# An Antibody Fv on an ABM Domain: A Study in Interface Chemistry

Target, an ABM domain-containing protein from the Terrabacteria group: MAIAIIADVPGQTKEGYEQTIRLLGDALKEAHGFIMHFSYPVEGGWHVVEVWESSRDAAEWFARHVHPNLPPDIKPERHVQELHTLIRR

Starting binder, an antibody Fv with its two chains, VH and VL: VH: EVQLQQSGAEIVRSGASVKLSCAASGFTTTGVGVHWVKQRPEQGLEWIGWIDIYYGLRAYAPKFQGKATMTADTSSNTAYLQLSRLTSEDTAVYFCNGYNFTEGDPYLSYWGQGTTLTVSS VL: DVLMTQTPLSLPVSLGDQASISCRSSQSLLYEDQPGYLEWYLQKPGQSPKLLIYKASNRASGVPDRFSGSGSGTDFTLKISRVEAEDLGVYYCFQSRSDPLTFGGGTKLEIK

## The site

Residues were numbered sequentially along each chain. The site combined a target helix running from S55 to H67, strand residues I3, R78, V80 and E82, and loops around M1, H32, E53 and K75. In the starting pose, CDR-H2 lay over the strands and the H67 end of the helix, CDR-H3 over R56, E60 and R64, and the light chain over the loops and the S55 end. Every structure and every change in binding described here came from a computational model judging predicted interfaces; nothing was measured.

Each design below altered the incumbent, the best design up to that point.

## CDR-H2, CDR-H3 and the light-chain loops

The first design paired VH T102G with VL R97Y. In the incumbent, T102 made a backbone hydrogen bond to target R64, and R97 formed a salt bridge with target E53. The predicted effect of the pair on binding was neutral, and the incumbent stood. G102 kept the backbone bond, while Y97 made only slight contact with target S54. VH W50 gained a hydrogen bond to target S55, which may have offset the lost salt bridge.

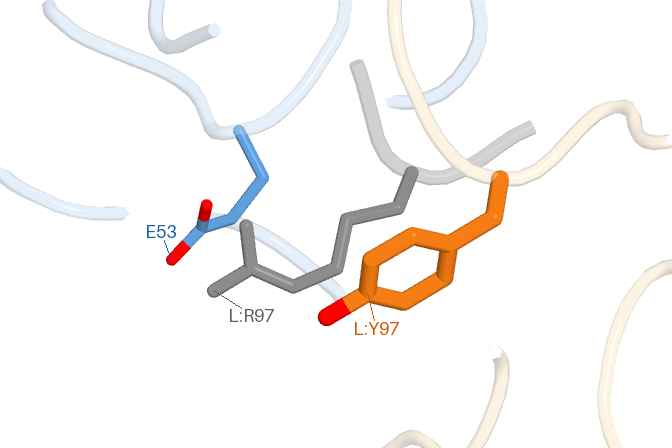
Close-up of VL R97Y with target E53; the old side chain is gray, the new one orange and the target's residue blue. Here and below, any dashes link polar atoms that lie close in one sampled model; a bond that most other predictions lack is treated as absent in the text.

The next design joined VH L57E to VL G36A. L57 packed against target I5, R78, H79 and V80; G36 only brushed H32. Set against the incumbent, the pair was predicted to underperform it by a wide margin, and was dropped. No reliable pose emerged, so there were no new contacts to read. A plausible reason is that glutamate put a charge beside the nonpolar I5 and V80, though G36A was not tested apart.

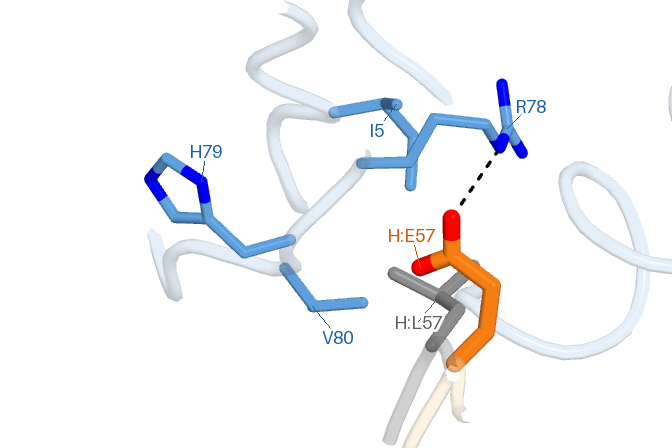
Close-up of VH L57E with target I5, R78, H79 and V80.

VH Y54F and VL S96P came next. Y54 packed on target H67 and K75. S96 packed on target R56 and made a backbone hydrogen bond to S54. Here the pair kept predicted binding steady, and the incumbent was retained. F54 held no lasting contact, and P96 kept R56 but lost the bond to S54. New hydrogen bonds from VL Y37 to H32 and between the backbones of VL D99 and M1 may have compensated.

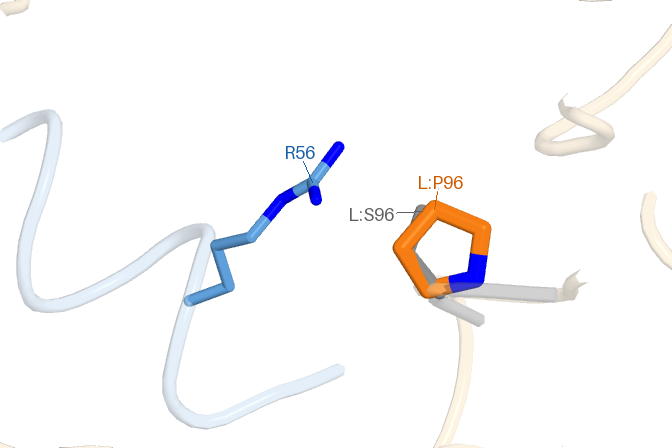
Close-up of VL S96P with target R56.

VH A59M was tried alone, replacing a small side chain that packed on target V80. It would seem from the model that the edit left affinity about where it was; it was not carried forward. M59 reached E82 instead of V80. Y54 gained a backbone hydrogen bond to K75 as F101 lost one to R64, an exchange that may have balanced out.

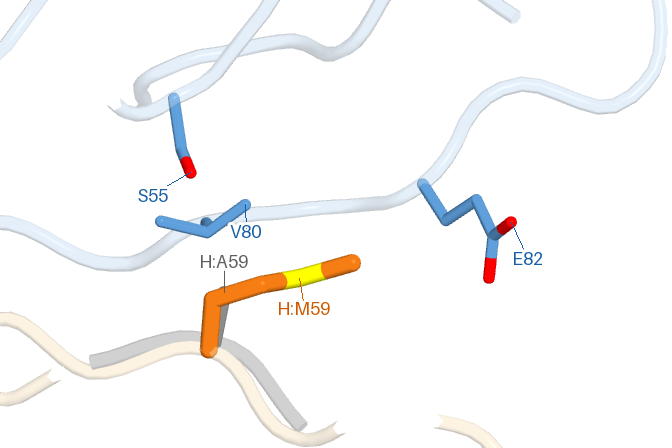
Close-up of VH A59M with target S55, V80 and E82.

Another design combined VH Y55Q with VL Y31P. Y55 packed on target F62, H67 and K75 and hydrogen-bonded to H67. VL Y31 packed on H32 and G33 and bonded to the backbone of A31. The pair was computed to be binding-neutral, and the incumbent stayed. Q55, polar but uncharged, kept F62 and both contacts with H67, which may explain why the change was tolerated. P31 lost its steady contacts, while VH W50 gained contacts with S55 and R56.

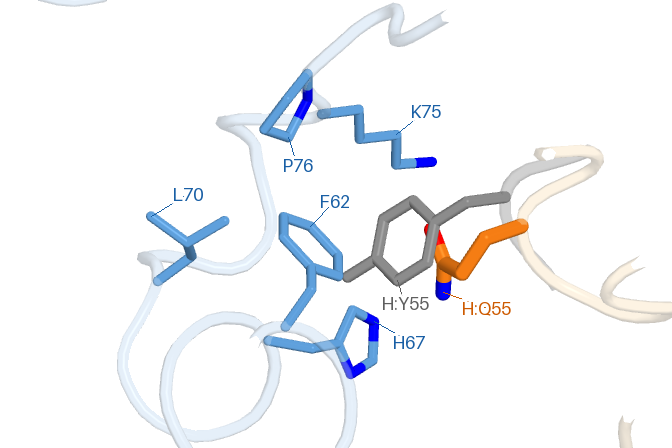
Close-up of VH Y55Q with target F62, H67, L70, K75 and P76.

## The strand patch and the S55 corner

VH P106W was then paired with VL D99Q. P106 made only light contact with target E60 and R64. D99 packed on I3 and hydrogen-bonded to both the backbone and the side chain of S55. The likely effect of the pair was that binding became weaker, by the model's estimate, and the incumbent held. No dependable pose was available. Glutamine is longer than aspartate and lacks its charge, so the S55 contacts may have suffered, but tryptophan's bulk could equally have been at fault.

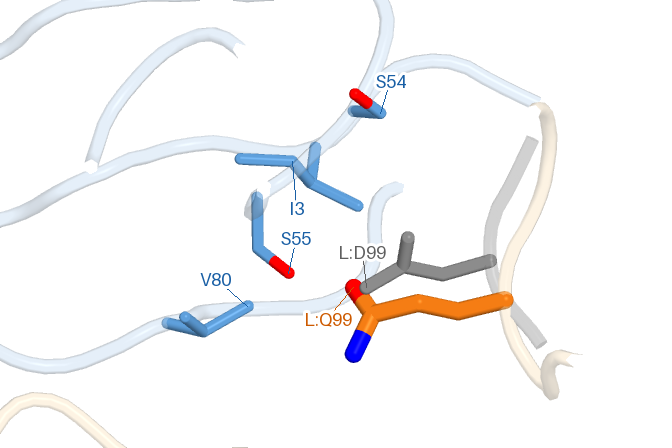
Close-up of VL D99Q with target I3, S54, S55 and V80.

VH L57V with VL F94Y returned to the strand patch. L57 still packed on I5, R78, H79 and V80, and F94 touched R56 only lightly. The predicted effect of the pair on binding was favorable, and both edits were carried forward into a new incumbent. V57 kept only its packing on R78, and Y94 touched R56 as lightly as before. With fewer contacts than the old pair, the gain was not explained by the contacts.

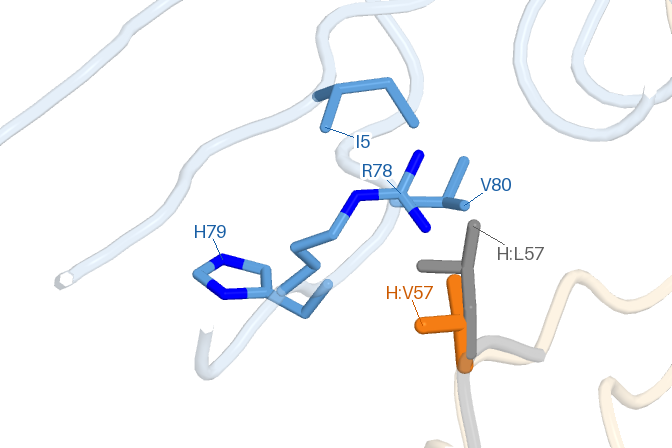
Close-up of VH L57V with target I5, R78, H79 and V80.

From this incumbent, VH V57E was joined to VL Y37R. V57 packed on target R78; Y37 packed on H32 and D57 and hydrogen-bonded to D57. Against the incumbent, the pair was predicted to underperform, and it was set aside. Again the pose was unreliable. Glutamate at position 57 had now accompanied two predicted losses, consistent with a poor fit for charge there, but each time it had a partner.

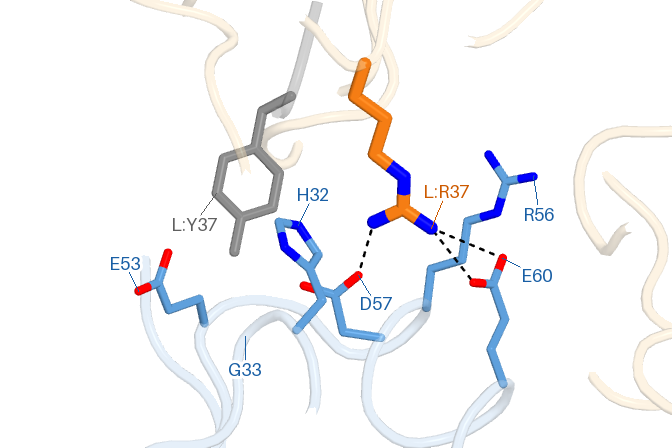
Close-up of VL Y37R with target H32, G33, E53, R56, D57 and E60.

## Around target R56, V80 and H67

VL L101H replaced a leucine that packed on target R56. Here the edit kept predicted binding steady, and the incumbent remained. H101 touched R56 only lightly, and D99 lost its hydrogen bond to the backbone of S55. The leucine's packing was apparently worth little on its own.

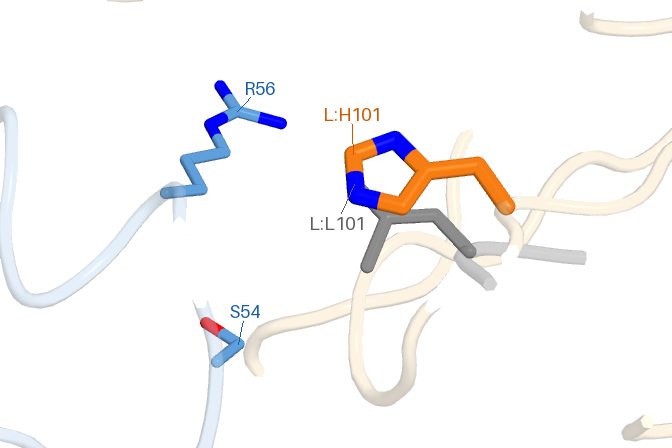
Close-up of VL L101H with target S54 and R56.

VH R58L removed a positive charge from a residue that merely grazed target V80. It would seem from the model that affinity stayed where it was, and the edit was not adopted. L58 grazed V80 in the same way, so a side chain this peripheral probably had little influence.

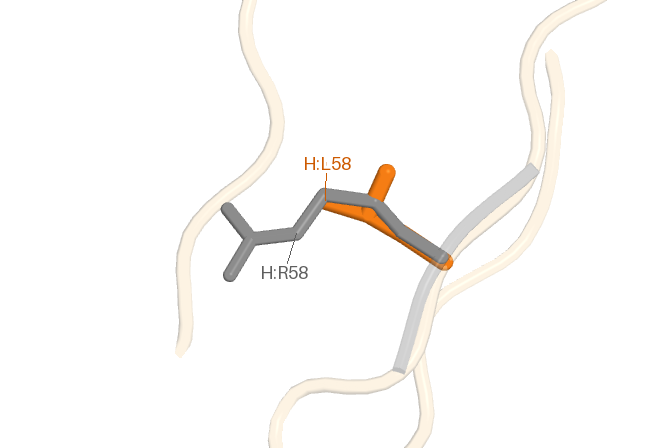
Close-up of VH R58L, with no target residue close enough to be drawn.

VH Y55K and VL Y37F were tested together. Y55 still packed on F62, H67 and K75 and hydrogen-bonded to H67; Y37 packed on H32 and D57, with a hydrogen bond to D57. The pair was predicted to be a large loss for binding, and the incumbent stood. No trustworthy pose was found. Lysine may have been repelled by the like charge of target K75, though the loss of Y37's hydroxyl could also have contributed.

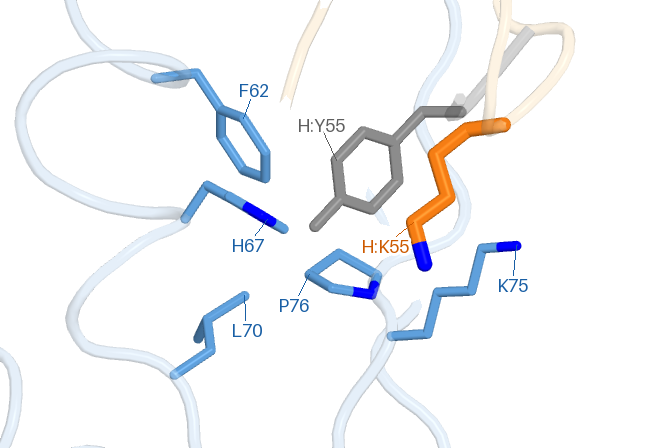
Close-up of VH Y55K, laid onto the earlier design's pose, with target F62, H67, L70, K75 and P76.

VH Y99F took one hydroxyl from a tyrosine that packed on target R56 and hydrogen-bonded to it. The likely effect, as modelled, was that binding became neither stronger nor weaker, and the incumbent was kept. F99 lost the hydrogen bond but still packed on R56, suggesting that the aromatic ring was enough here.

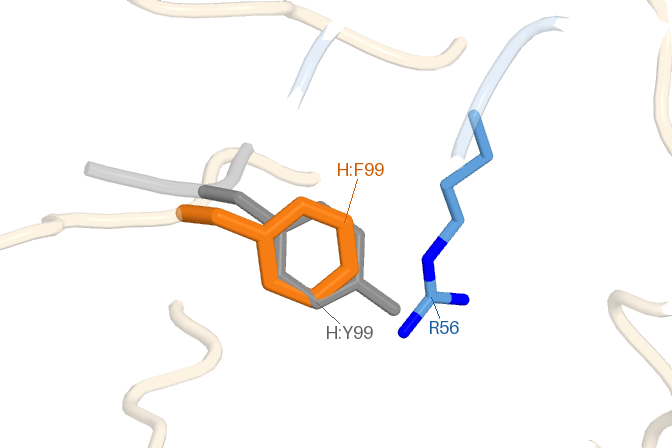
Close-up of VH Y99F with target R56.

VH Y55R came with VH Y107F. Y55 had the same contacts with F62, H67 and K75 as before, and Y107 touched R56 only lightly. The predicted effect of the pair on binding was severely detrimental, and neither edit was kept. The pose was too uncertain to interpret. Arginine, like lysine, would have brought positive charge near K75, which may account for the fall, although Y107F was not isolated.

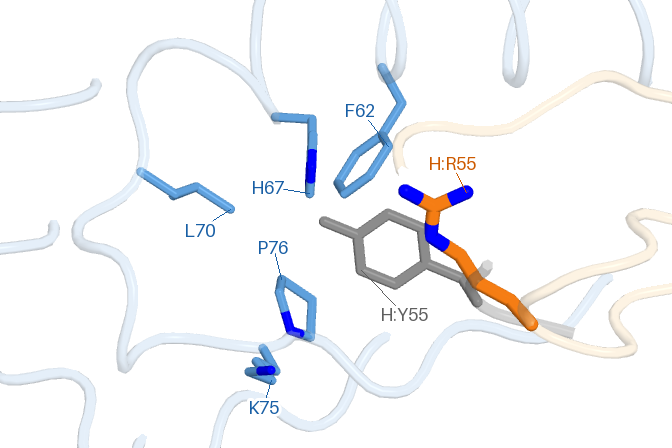
Close-up of VH Y55R with target F62, H67, L70, K75 and P76.

## The light-chain edge and the helix face

VH P106L was paired with VL S98A. P106 still made slight contact with E60 and R64, while S98 hydrogen-bonded to the backbone of target M1. The pair was predicted to match the incumbent, which stayed in place. L106 had no lasting contact, and A98, lacking a hydroxyl, only skimmed M1, E53 and S54. New packing by VL R97 on E53 and VL D99 on S55 may have made up the difference.

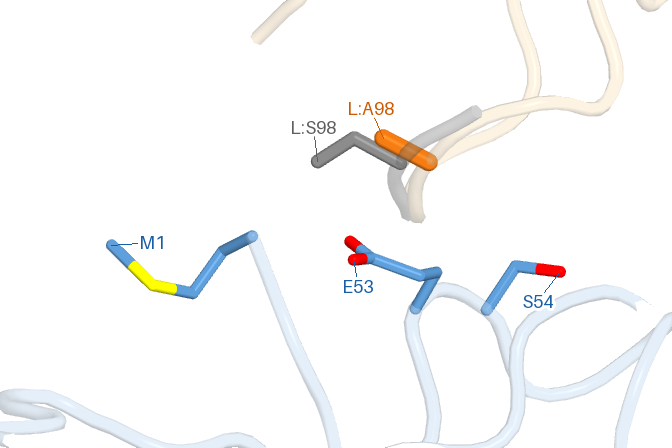
Close-up of VL S98A with target M1, E53 and S54.

VL R97H, tried alone, replaced the arginine that formed a salt bridge with target E53. Here the edit raised predicted binding and was carried forward. H97 made only light contact with E53, S54 and D57. Elsewhere, VL Y31 packed on F34 and D99 on S54 and S55, while VH T30 and VL Y37 lost hydrogen bonds to H67 and D57. The smaller side chain may have let neighboring residues settle closer, but the contacts gave only partial support.

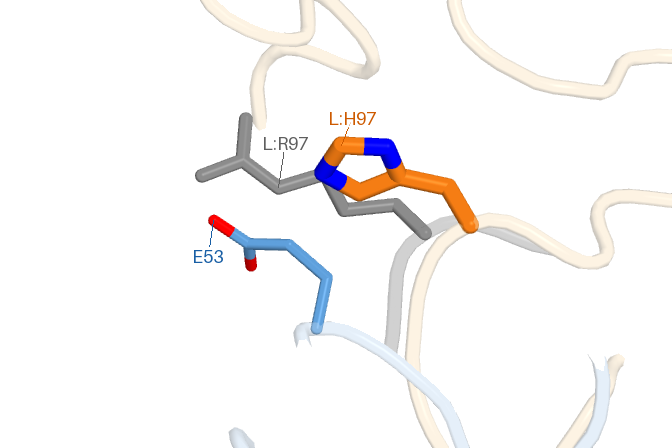
Close-up of VL R97H with target E53.

VL P35E changed a residue whose backbone hydrogen-bonded to target H32. It would seem from the model that the edit left affinity lower, and the incumbent was retained. E35 kept that bond, VL S98 lost its bond to the backbone of M1, and VH T30 regained one to H67. These mixed changes did not clearly explain the result.

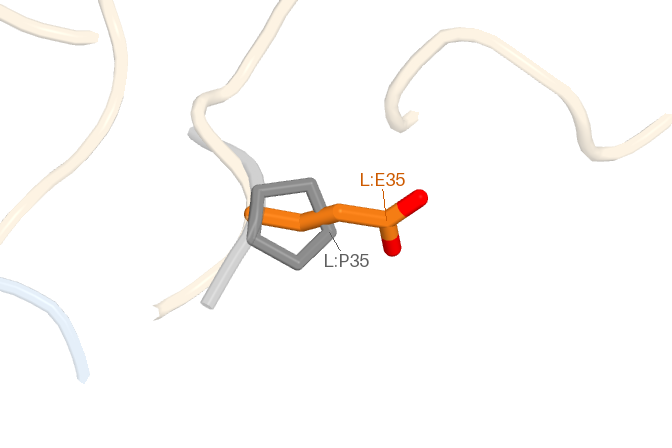
Close-up of VL P35E, with no target residue close enough to be drawn.

VH G31Y and VH W50Q were introduced together. G31 only grazed A59, F62 and A63 on the target helix; W50 packed on S55 and A59 and hydrogen-bonded to S55. The pair was a predicted gain for binding, and both edits joined the incumbent. Y31 now packed on F62, A63 and H67, and Q50 packed on S55 and bonded to its backbone. The new aromatic ring, where glycine had no side chain, was a plausible source of the gain, but the two edits were never separated.

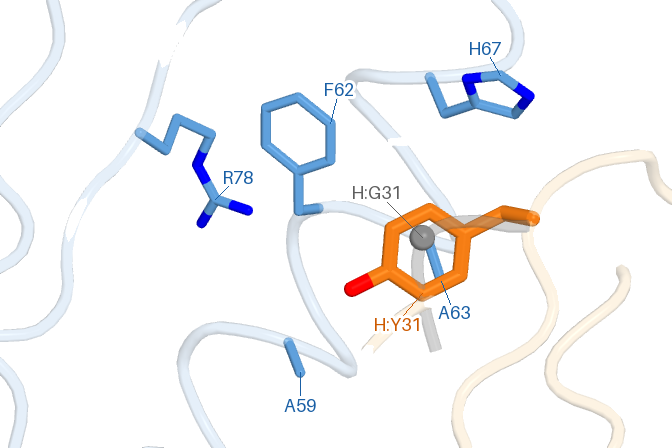
Close-up of VH G31Y with target A59, F62, A63, H67 and R78.

VL S96D and VL H97R were the last pair. S96 packed on R56 and made a backbone hydrogen bond to S54; H97 touched E53, S54 and D57 lightly. The likely effect was that binding became much weaker, according to the model, and the pair was rejected. D96 kept the old contacts and added a salt bridge with R56, while R97 restored the one with E53. The contacts therefore did not explain the fall.

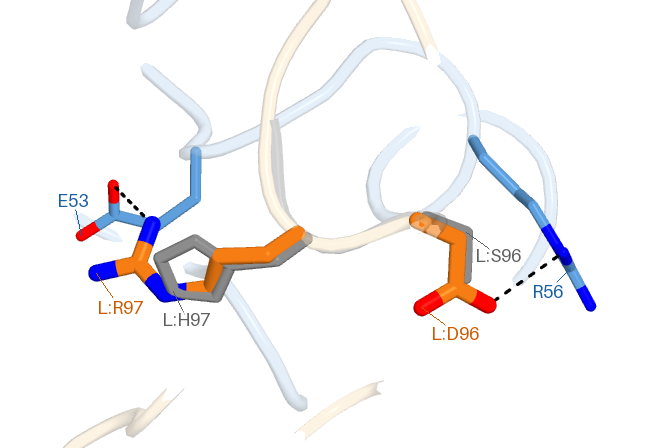
Close-up of VL S96D and VL H97R with target E53 and R56.

## The final interface

The overall best was the incumbent carrying VH G31Y, W50Q and L57V with VL F94Y and R97H. It was predicted to bind far better than the starting design, with a confidently modelled interface.

Final design: VH: EVQLQQSGAEIVRSGASVKLSCAASGFTTTYVGVHWVKQRPEQGLEWIGQIDIYYGVRAYAPKFQGKATMTADTSSNTAYLQLSRLTSEDTAVYFCNGYNFTEGDPYLSYWGQGTTLTVSS VL: DVLMTQTPLSLPVSLGDQASISCRSSQSLLYEDQPGYLEWYLQKPGQSPKLLIYKASNRASGVPDRFSGSGSGTDFTLKISRVEAEDLGVYYCYQSHSDPLTFGGGTKLEIK

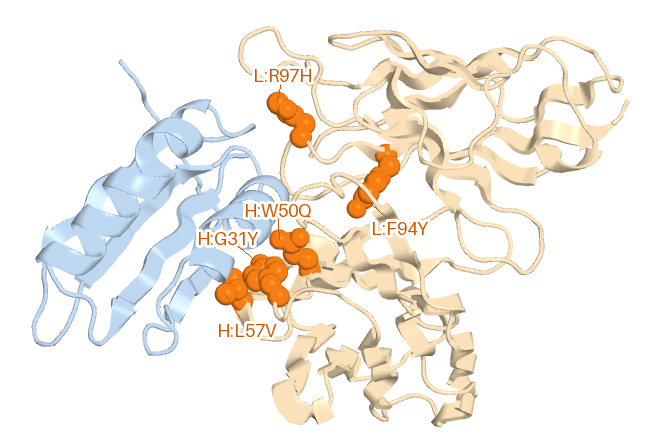
The whole final complex, with the target in pale blue, the binder in pale orange and the side chains that differ from the start as orange spheres.

## What this target wants from a binder

The predictions favored an aromatic, uncharged surface against the helix. Tyrosine at VH 31 covered F62, A63 and H67, and tyrosine at VH 55 shared F62 and H67. Glutamine at VH 55 was tolerated, but lysine and arginine there both appeared in heavily losing pairs, so positive charge near K75 is best avoided. At VH 50, glutamine suited S55, although its gain was shared with G31Y.

Over the strands, VH 57 favored a compact nonpolar side chain. Valine did better than leucine in company with F94Y, and glutamate lost in both of its pairings.

On the light chain, position 97 favored histidine over arginine, despite the salt bridge given up. Aspartate at VL 99 is worth keeping for its contacts with S55, and serine at VL 96 for its contacts with S54 and R56, though the evidence at both positions came from paired edits. Glutamate at VL 35 is best avoided. The role of VL Y37 stayed unresolved, because its replacements always came with a suspect partner.

VH 58, 59 and 99 and VL 101 each accepted a single edit with little predicted change, leaving room to adjust other properties. The broader lesson is that counting salt bridges was a poor guide here: giving one up accompanied a gain, and adding two accompanied a large loss.